Student: Which surface does this antibody Fv cover on its target, an ArnR1-like winged helix-turn-helix domain-containing protein from unclassified Methanothrix?

Target: MTPEISLVNSGSRSKRRSEDVIVSQILGICTTGAGKTRILYQANLNSSRVNHFLEKLVKNGLVAETPRGARILYKTTHKGEELKERLDRLQNEMDELHTHLFKAEA

Starting design: VH: QITLKESGPTLVKPTQTLTLTCTFSGFSLSTGGIYVSWIRQPPGKALEWLASINVYGQETNNPSLKSRLTVTKDTSKNQVVLTMTNMDPVDTATYYCARLDIDDEIDAAFIIWGQGTLVTVSS VL: DIQMTQSPSSLSTSVGDRVTITCRASQDIGYNLAWYQQKPGKAPKLLIYAASSLQSGVASRFSGSGSGTDFTFTISSLQPEDVATYFCQQGYSPHPTFGQGTKLEIK

Predicted starting complex, target first:
């Protein structure tokens, strides 16, 4: 399934990220296993948004839940790693296209 | 031994920009789970977190002050710099830098603090 | 932002007494709560993290408990050197917030 991409306004001072960028970031953070608090801080998201993304990522087999004591670690699966690589390539292609369209003077 | 120390001006005038430097030793910004943070405490009042930054430049800022705050790092010097614009007398406080650790066992705690520096904002 | 409310605001008690301070979060924060000691003119010192875990080098008379919204900090037997202000901090959101503090004095 190819994700739909939403261009963030490149000329704005907005820090808003597309959902695809957020998903790639969470998959990266969870590569070695991460608790929810680490995801919250490193992805700079509120708890409801982290819960939203993690629920989808776990349901689709992109992230696995691993018990550790009374807590849960979230670890990116092989399927999740493949998706992250595809998302990163797509983002690089969009960035390259944007550079050609709005090329600045050297 | 882990230490952090705040340096910068102790007196600024209203509307001026405050620049404070945190110099730390005994650790480095080596992983994304270690942040250097700025926290302030007005005399006799509660602590207020301002901003945090990690080795990757991932920063979080207090939303009520976000437009006034900039945090940058210089990893080669073990320094983190806070810039706060448009200072007002209500910003008079002791400013601390501290190491914030984020991991699965600690959750999120400021494990060690600098001594703090009092910044007075008056005409 | 997550508000942290401490009780009481001040407390005066005797050496050897058990001290209890409470902290309430405006929403469920799981176990993501820390307790600090701050002596006059000094920087805060971390005592307890993750609601109940004792920081290295901290005396065993200090303890913490709770989860969700209600947390308790206890000094089992007050010592003279424990005169300080104590406060809690949530780290559940990437915008940490602090309780107002509890000033502890000895009668």
């Amino acid at each position: 399934m190819t994700p739909e991409i939403s261009l963030v306004n490149s000329g704005s001072r907005s820090k808003r990220r597309s959902e695809d960028v957020i998903v790639s970031q969470i998959l990266g953070i969870c590569t070695t296993g991460a608790g929810k608090t680490r995801i919250l801080y490193q992805a700079n998201l509120n708890s409801s948004r982290v819960n939203h993304f993690l629920e989808k990522l776990v349901k689709n087999g992109l992230v696995a839940e691993t018990p550790r004591g009374a807590r849960i670690l979230y670890k990116t699966t092989h399927k999740g790693e493949e998706l992250k690589e595809r998302l990163d390539r797509l983002q690089n292609e969009m960035d390259e296209l944007h550079t050609h369209l709005f090329k600045a003077e050297a | 031994q882990i230490t952090l120390k705040e340096s910068g001006p102790t007196l600024v005038k209203p509307t001026q920009t405050l620049t404070l430097t945190c110099t730390f030793s005994g650790f480095s910004l080596s992983t994304g789970g270690i942040y250097v943070s700025w926290i302030r405490q007005p005399p006799g009042k509660a602590l207020e977190w301002l901003a945090s930054i990690n080795v990757y430049g991932q920063e979080t800022n207090n939303p009520s002050l976000k437009s006034r705050l900039t945090v940058t790092k210089d990893t080669s010097k073990n320094q983190v710099v806070l810039t706060m614009t448009n200072m007002d007398p209500v910003d008079t406080a002791t400013y601390y830098c501290a190491r914030l650790d984020i991991d699965d066992e600690i959750d999120a705690a400021f494990i060690i603090w600098g001594q703090g520096t009092l910044v007075t904002v008056s005409s | 932002d997550i508000q942290m409310t401490q009780s009481p605001s001040s407390l005066s008690t005797s050496v050897g007494d058990r001290v209890t301070i409470t902290c309430r979060a405006s929403q469920d924060i799981g176990y993501n709560l820390a307790w600090y000691q701050q002596k006059p003119g000094k920087a805060p010192k971390l005592l307890i993290y993750a609601a109940s875990s004792l920081q290295s080098g901290v005396a065993s008379r200090f303890s913490g408990s709770g989860s969700g919204t209600d947390f308790t900090f206890t000094i089992s037997s007050l010592q003279p050197e424990d005169v300080a202000t104590y406060f809690c901090q949530q780290g559940y959101s990437p915008h940490p917030t602090f309780g107002q503090g509890t000033k502890l004095e000895i009668k």

Tutor: Mainly a helix carrying Thr37, Arg38 and Tyr41, plus Arg68 and Arg71 in the strands. Every structure and outcome here is a model's prediction, not an experimental finding. Numbering is sequential along each chain, not by an antibody scheme. Binder residues are marked VH or VL; the rest are the target's.

Student: What comes of proline in place of VH Asn54 and serine in place of VL Tyr92?

Tutor: Predicted affinity increases, and this becomes the current lead. VL Tyr92 in CDR-L3 rested against Ser47, whereas serine only grazes Leu40 and Ser47. VH position 54 makes no lasting contact either way. The pose shifts, bringing VL Pro94 against Asn44 and Leu45, which may explain the gain.

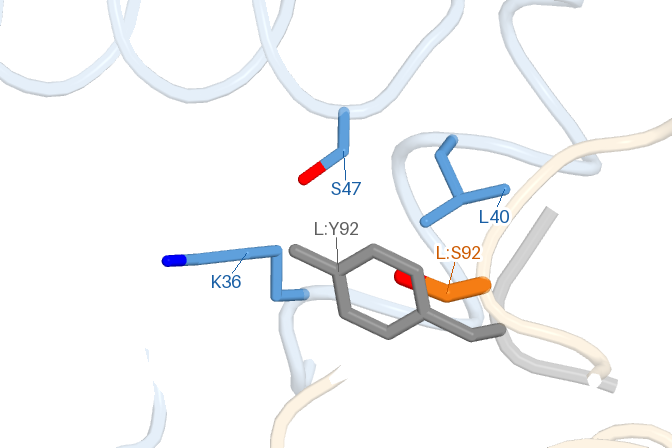
Serine (orange) in place of VL Tyr92 (gray), with target Lys36, Leu40 and Ser47 in blue. Each close-up shows one of several predicted models, with close polar atoms joined by dashes; the text follows the consensus of the predictions, so the two can differ.

Student: And phenylalanine in place of VL Gly91, with methionine in place of VL Pro94?

Tutor: Predicted binding is sharply reduced. The glycine's backbone hydrogen-bonded to Tyr41, and the proline lay against Tyr41, Asn44 and Leu45. No reliable pose emerges, so crowding around Tyr41 is only an inference.

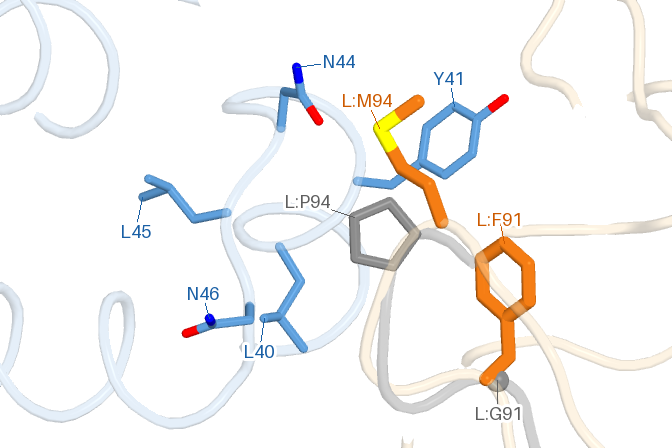
Phenylalanine and methionine in place of VL Gly91 and Pro94, near target Tyr41, Asn44 and Leu45.

Student: Glutamate in place of VL Asn32, and serine in place of VL Gly91?

Tutor: The pair is expected to hurt badly. Hydrogen bonds to Thr37 and Tyr41, respectively, are at stake, but the modelled complex is too uncertain to show their fate.

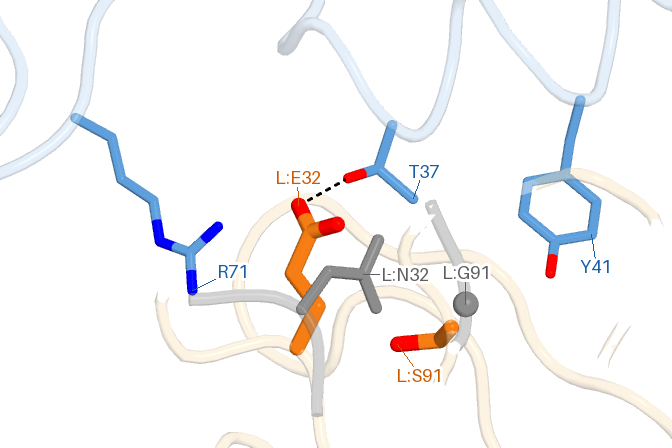
Glutamate and serine in place of VL Asn32 and Gly91, near target Thr37, Tyr41 and Arg71.

Student: What about valine in place of both VH Ile102 and VL Pro94?

Tutor: The predicted effect is positive, and both join the current lead. In CDR-H3, VH Val102 keeps Thr37 and Tyr41 but releases Arg38. VL Val94 keeps Tyr41 and trades Asn44 and Leu45 for Leu40. VH Asp104 gains packing against Ala34 and Arg38 while losing its backbone hydrogen bond to Arg71. Compact hydrophobic groups seem to suit this helix, though neither valine can be credited alone.

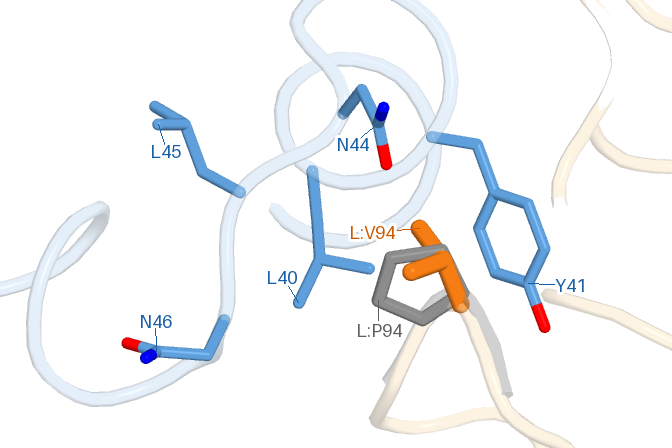
Valine in place of VL Pro94, near target Leu40, Tyr41 and Asn44.

Student: Histidine in place of VL Asn32, with tyrosine in place of VL Ser93?

Tutor: Predicted affinity decreases steeply, leaving no trustworthy pose. The asparagine hydrogen-bonded to Thr37 and the serine's backbone to Tyr41; rings may not fit that arrangement.

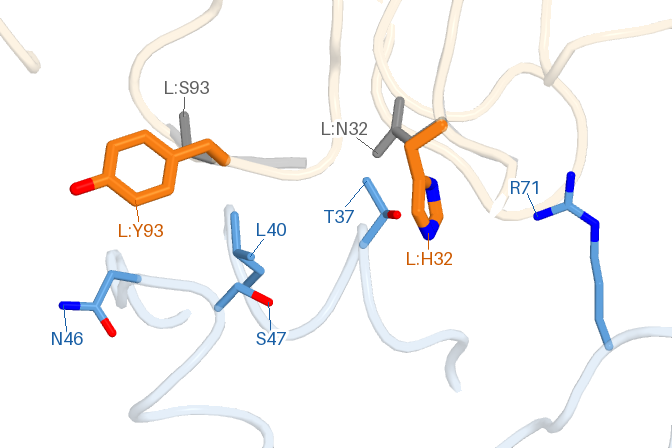
Histidine and tyrosine in place of VL Asn32 and Ser93, overlaid on the earlier pose near target Thr37, Leu40 and Ser47.

Student: How about glycine in place of VH Asp107 and phenylalanine in place of VL Ser93?

Tutor: They are predicted to destabilize the complex severely. Glycine removes the carboxylate that hydrogen-bonded to Thr37 and paired with Arg71, while phenylalanine might disturb the backbone bond to Tyr41. Without a dependable structure, the cause stays open.

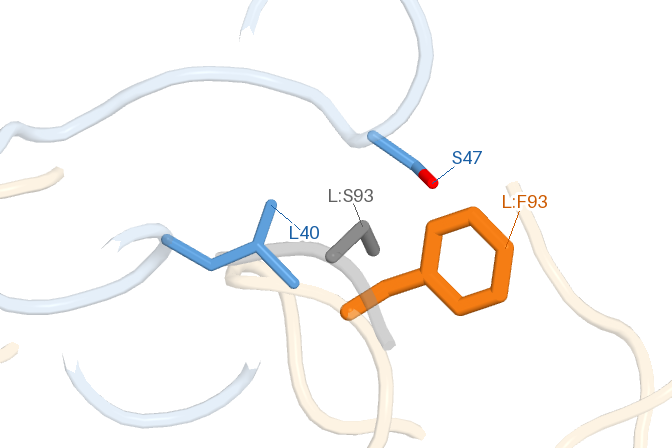
Phenylalanine in place of VL Ser93, near target Leu40 and Ser47.

Student: Suppose glycine in place of VH Asp107 comes with histidine in place of VH Tyr35?

Tutor: The predicted effect is strongly negative. The CDR-H1 tyrosine leaned on Tyr41, which histidine hardly reaches. Glycine gives up the Arg71 salt bridge and nearly all contact with Thr37. VL Gly91 also loses its bond to Tyr41, and a new backbone bond from VH Glu105 to Arg71 apparently cannot compensate.

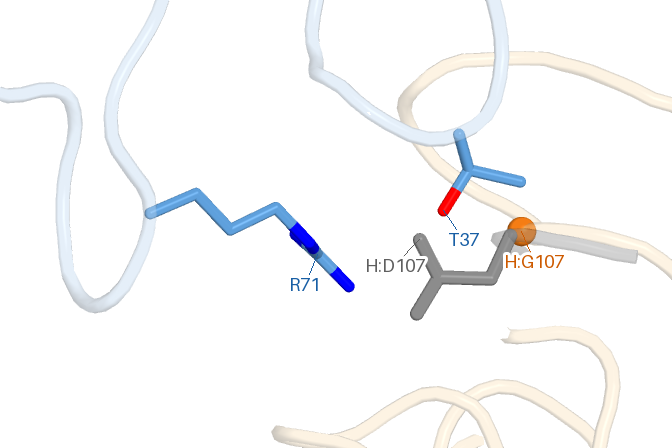
Glycine in place of VH Asp107, near target Thr37 and Arg71.

Student: And glycine in place of VH Asp107, with tyrosine in place of VH Thr60?

Tutor: Predicted binding is reduced. The CDR-H2 threonine only brushed Asn44; tyrosine presses against Asn44 and Tyr41 and hydrogen-bonds to the latter's backbone. VH Glu105 also gains a salt bridge with Arg68. Yet the aspartate's bonds and the VL Gly91 bond vanish again, probably outweighing these additions.

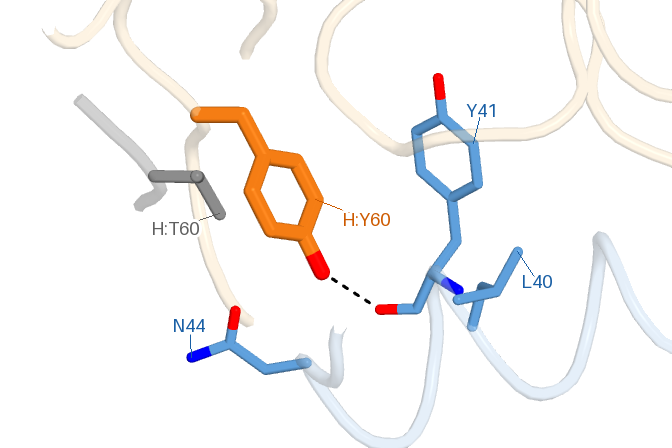
Tyrosine in place of VH Thr60, near target Leu40, Tyr41 and Asn44.

Student: What of the round with serine in place of VL Asn32 and tryptophan in place of VL Val94?

Tutor: It is expected to hurt. Serine, perhaps too short, loses the Thr37 hydrogen bond. Tryptophan retains Leu40 but meets Asn46 instead of Tyr41, and VL Gly91 loses its hold on Tyr41 too.

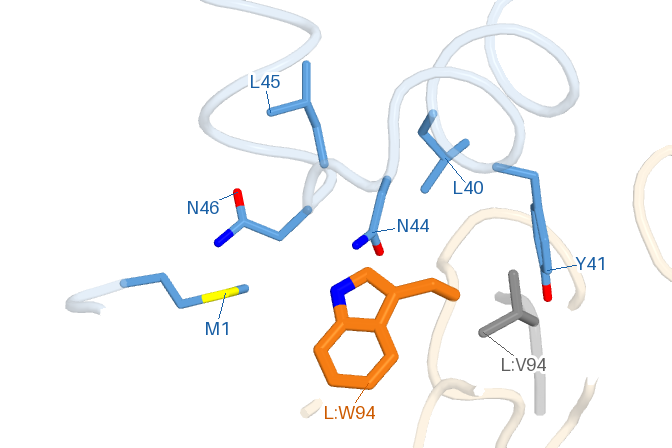
Tryptophan in place of VL Val94, near target Leu40, Tyr41 and Asn46.

Student: Proline in place of VH Glu105, by itself?

Tutor: Predicted binding is improved, making this the current lead. Both residues merely skim Arg71, so the effect looks indirect. VH Val102 gains packing and a backbone-to-backbone hydrogen bond with Arg38, and VH Asp103 settles against that arginine too. In exchange, VH Val102 leaves Thr37, and VH Asp104 leaves Ala34 and Gly35. Proline restricts the backbone and may favor a CDR-H3 shape that fits Arg38.

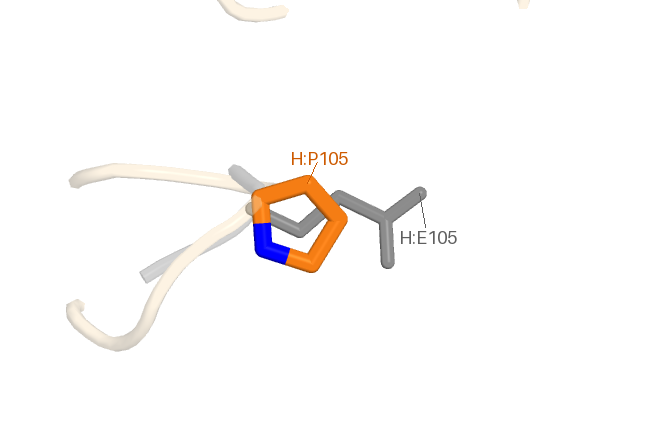
Proline in place of VH Glu105, with no target residue close enough to draw.

Student: Leucine in place of VH Tyr35, plus histidine in place of VH Val102?

Tutor: Predicted affinity decreases greatly, and the binder cannot be placed with confidence. Both original residues flanked Tyr41. Leucine lacks the hydroxyl that bonded to its backbone, and histidine may upset the valine's fit against Arg38.

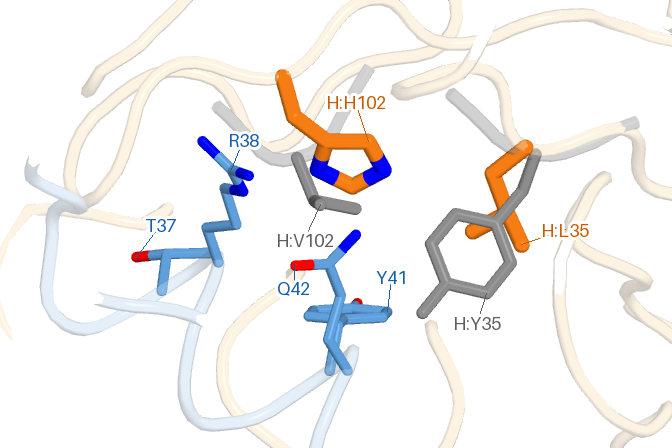
Leucine and histidine in place of VH Tyr35 and Val102, overlaid on the earlier pose near target Arg38 and Tyr41.

Student: What happens with phenylalanine in place of VL Val94 and leucine in place of VL Pro96?

Tutor: A large negative effect is predicted. Phenylalanine keeps Tyr41 but exchanges Leu40 for Asn44, while leucine, like proline, scarcely meets Tyr41. These modest contact changes don't explain so large a drop.

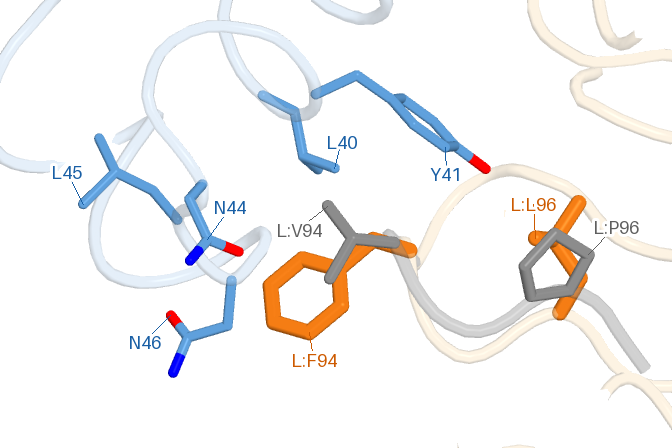
Phenylalanine and leucine in place of VL Val94 and Pro96, near target Leu40, Tyr41 and Asn44.

Student: Valine in place of VH Gly32, and leucine in place of VL Gly91?

Tutor: Together they are expected to hurt severely. VH Gly32 lightly touched Gln42, and VL Gly91 bonded to Tyr41. Either site may lack room for a side chain, but no credible pose shows which.

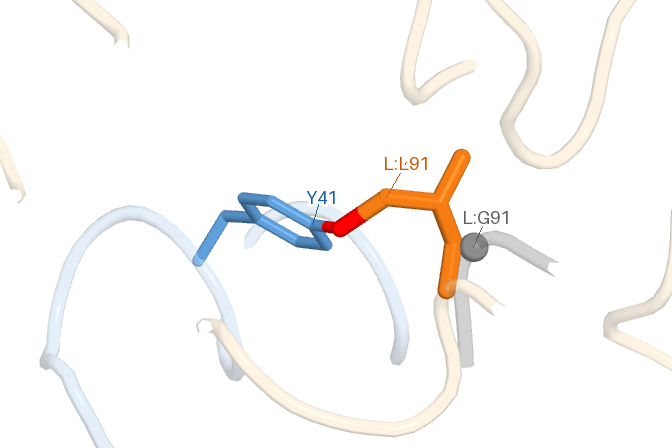
Leucine in place of VL Gly91, near target Tyr41.

Student: And phenylalanine in place of VL Gly91 alone?

Tutor: That substitution is predicted to destabilize the complex greatly, leaving its geometry unresolved. Since the serine and leucine variants also fare poorly, the backbone bond to Tyr41 may depend on glycine's size or conformational freedom.

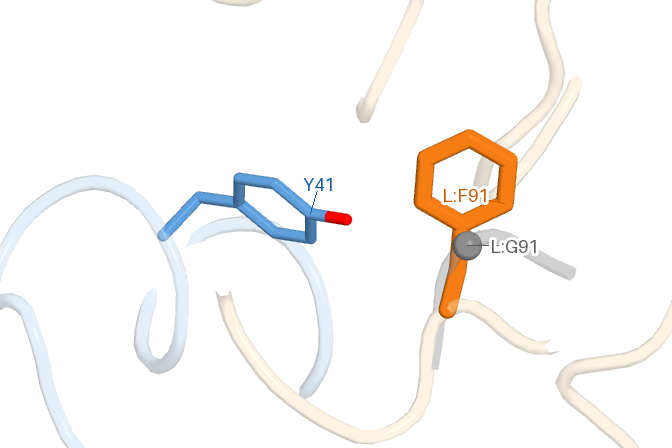
Phenylalanine in place of VL Gly91, near target Tyr41.

Student: Methionine in place of VL Ser93?

Tutor: Predicted binding is much reduced, with no settled pose. Serine bonded to Tyr41 through its backbone, which methionine also has, so the side chain seems to matter in positioning that backbone.

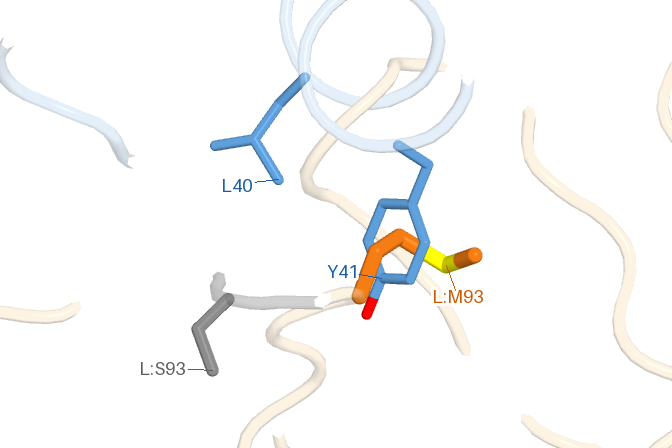
Methionine in place of VL Ser93, overlaid on the earlier pose near target Leu40 and Tyr41.

Student: Leucine in place of VH Gly32, with valine in place of VL Ser93?

Tutor: Predicted affinity decreases sharply. The glancing Gln42 contact and the Tyr41 bond cannot be traced in so uncertain a model. Even valine may be too bulky or nonpolar at VL position 93, though the leucine could be responsible.

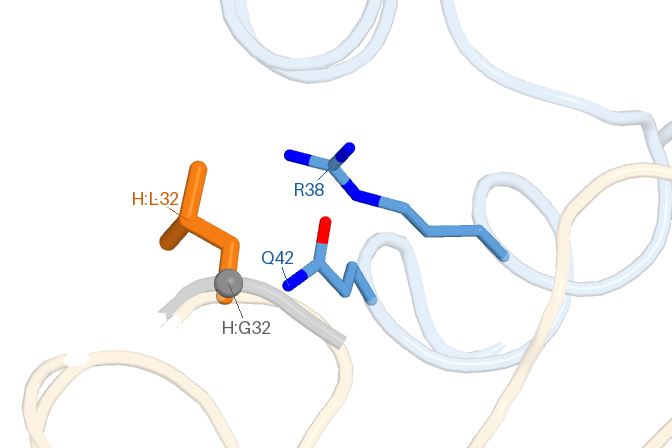
Leucine in place of VH Gly32, overlaid on the earlier pose near target Arg38 and Gln42.

Student: Which design comes out best overall?

Tutor: The current lead, carrying VH Pro54, VH Val102, VH Pro105, VL Ser92 and VL Val94. Its predicted binding is greatly improved over the start, and its interface is confidently modelled.

Its sequence: VH: QITLKESGPTLVKPTQTLTLTCTFSGFSLSTGGIYVSWIRQPPGKALEWLASIPVYGQETNNPSLKSRLTVTKDTSKNQVVLTMTNMDPVDTATYYCARLDVDDPIDAAFIIWGQGTLVTVSS VL: DIQMTQSPSSLSTSVGDRVTITCRASQDIGYNLAWYQQKPGKAPKLLIYAASSLQSGVASRFSGSGSGTDFTFTISSLQPEDVATYFCQQGSSVHPTFGQGTKLEIK

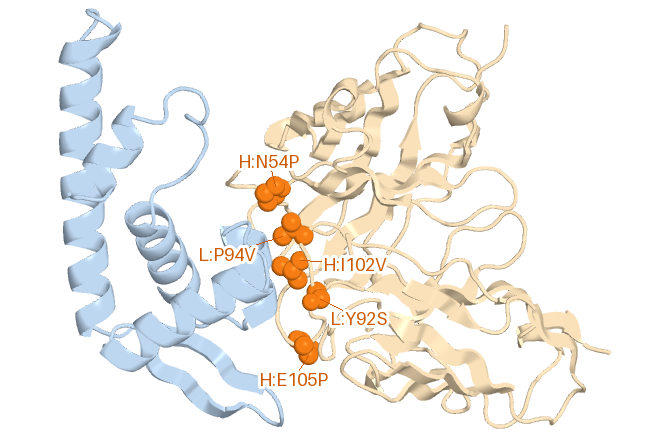
The whole final complex, with the target pale blue, the binder pale orange and side chains that differ from the start as orange spheres.

Student: So what does this target want from a binder?

Tutor: The predictions favor enclosing Tyr41. VH Tyr35 supplies a ring and a hydrogen bond, while VH Leu100, VH Val102, VH Ala108 and VL Val94 supply aliphatic packing. VL Gly91 and VL Ser93 add backbone hydrogen bonds and are best kept as they are.

Around that center, they favor polar partners: VL Asn32 for Thr37, and the acidic VH Asp103 and VH Asp107 for Arg38 and Arg71, respectively. Proline at VH position 105 appears to support that loop.

They argue against enlarging VL positions 91 and 93. Less certainly, because the substitutions come in pairs, they also disfavor aromatics at VL position 94, replacing VL Asn32 or VH Tyr35, and removing the carboxylate of VH Asp107.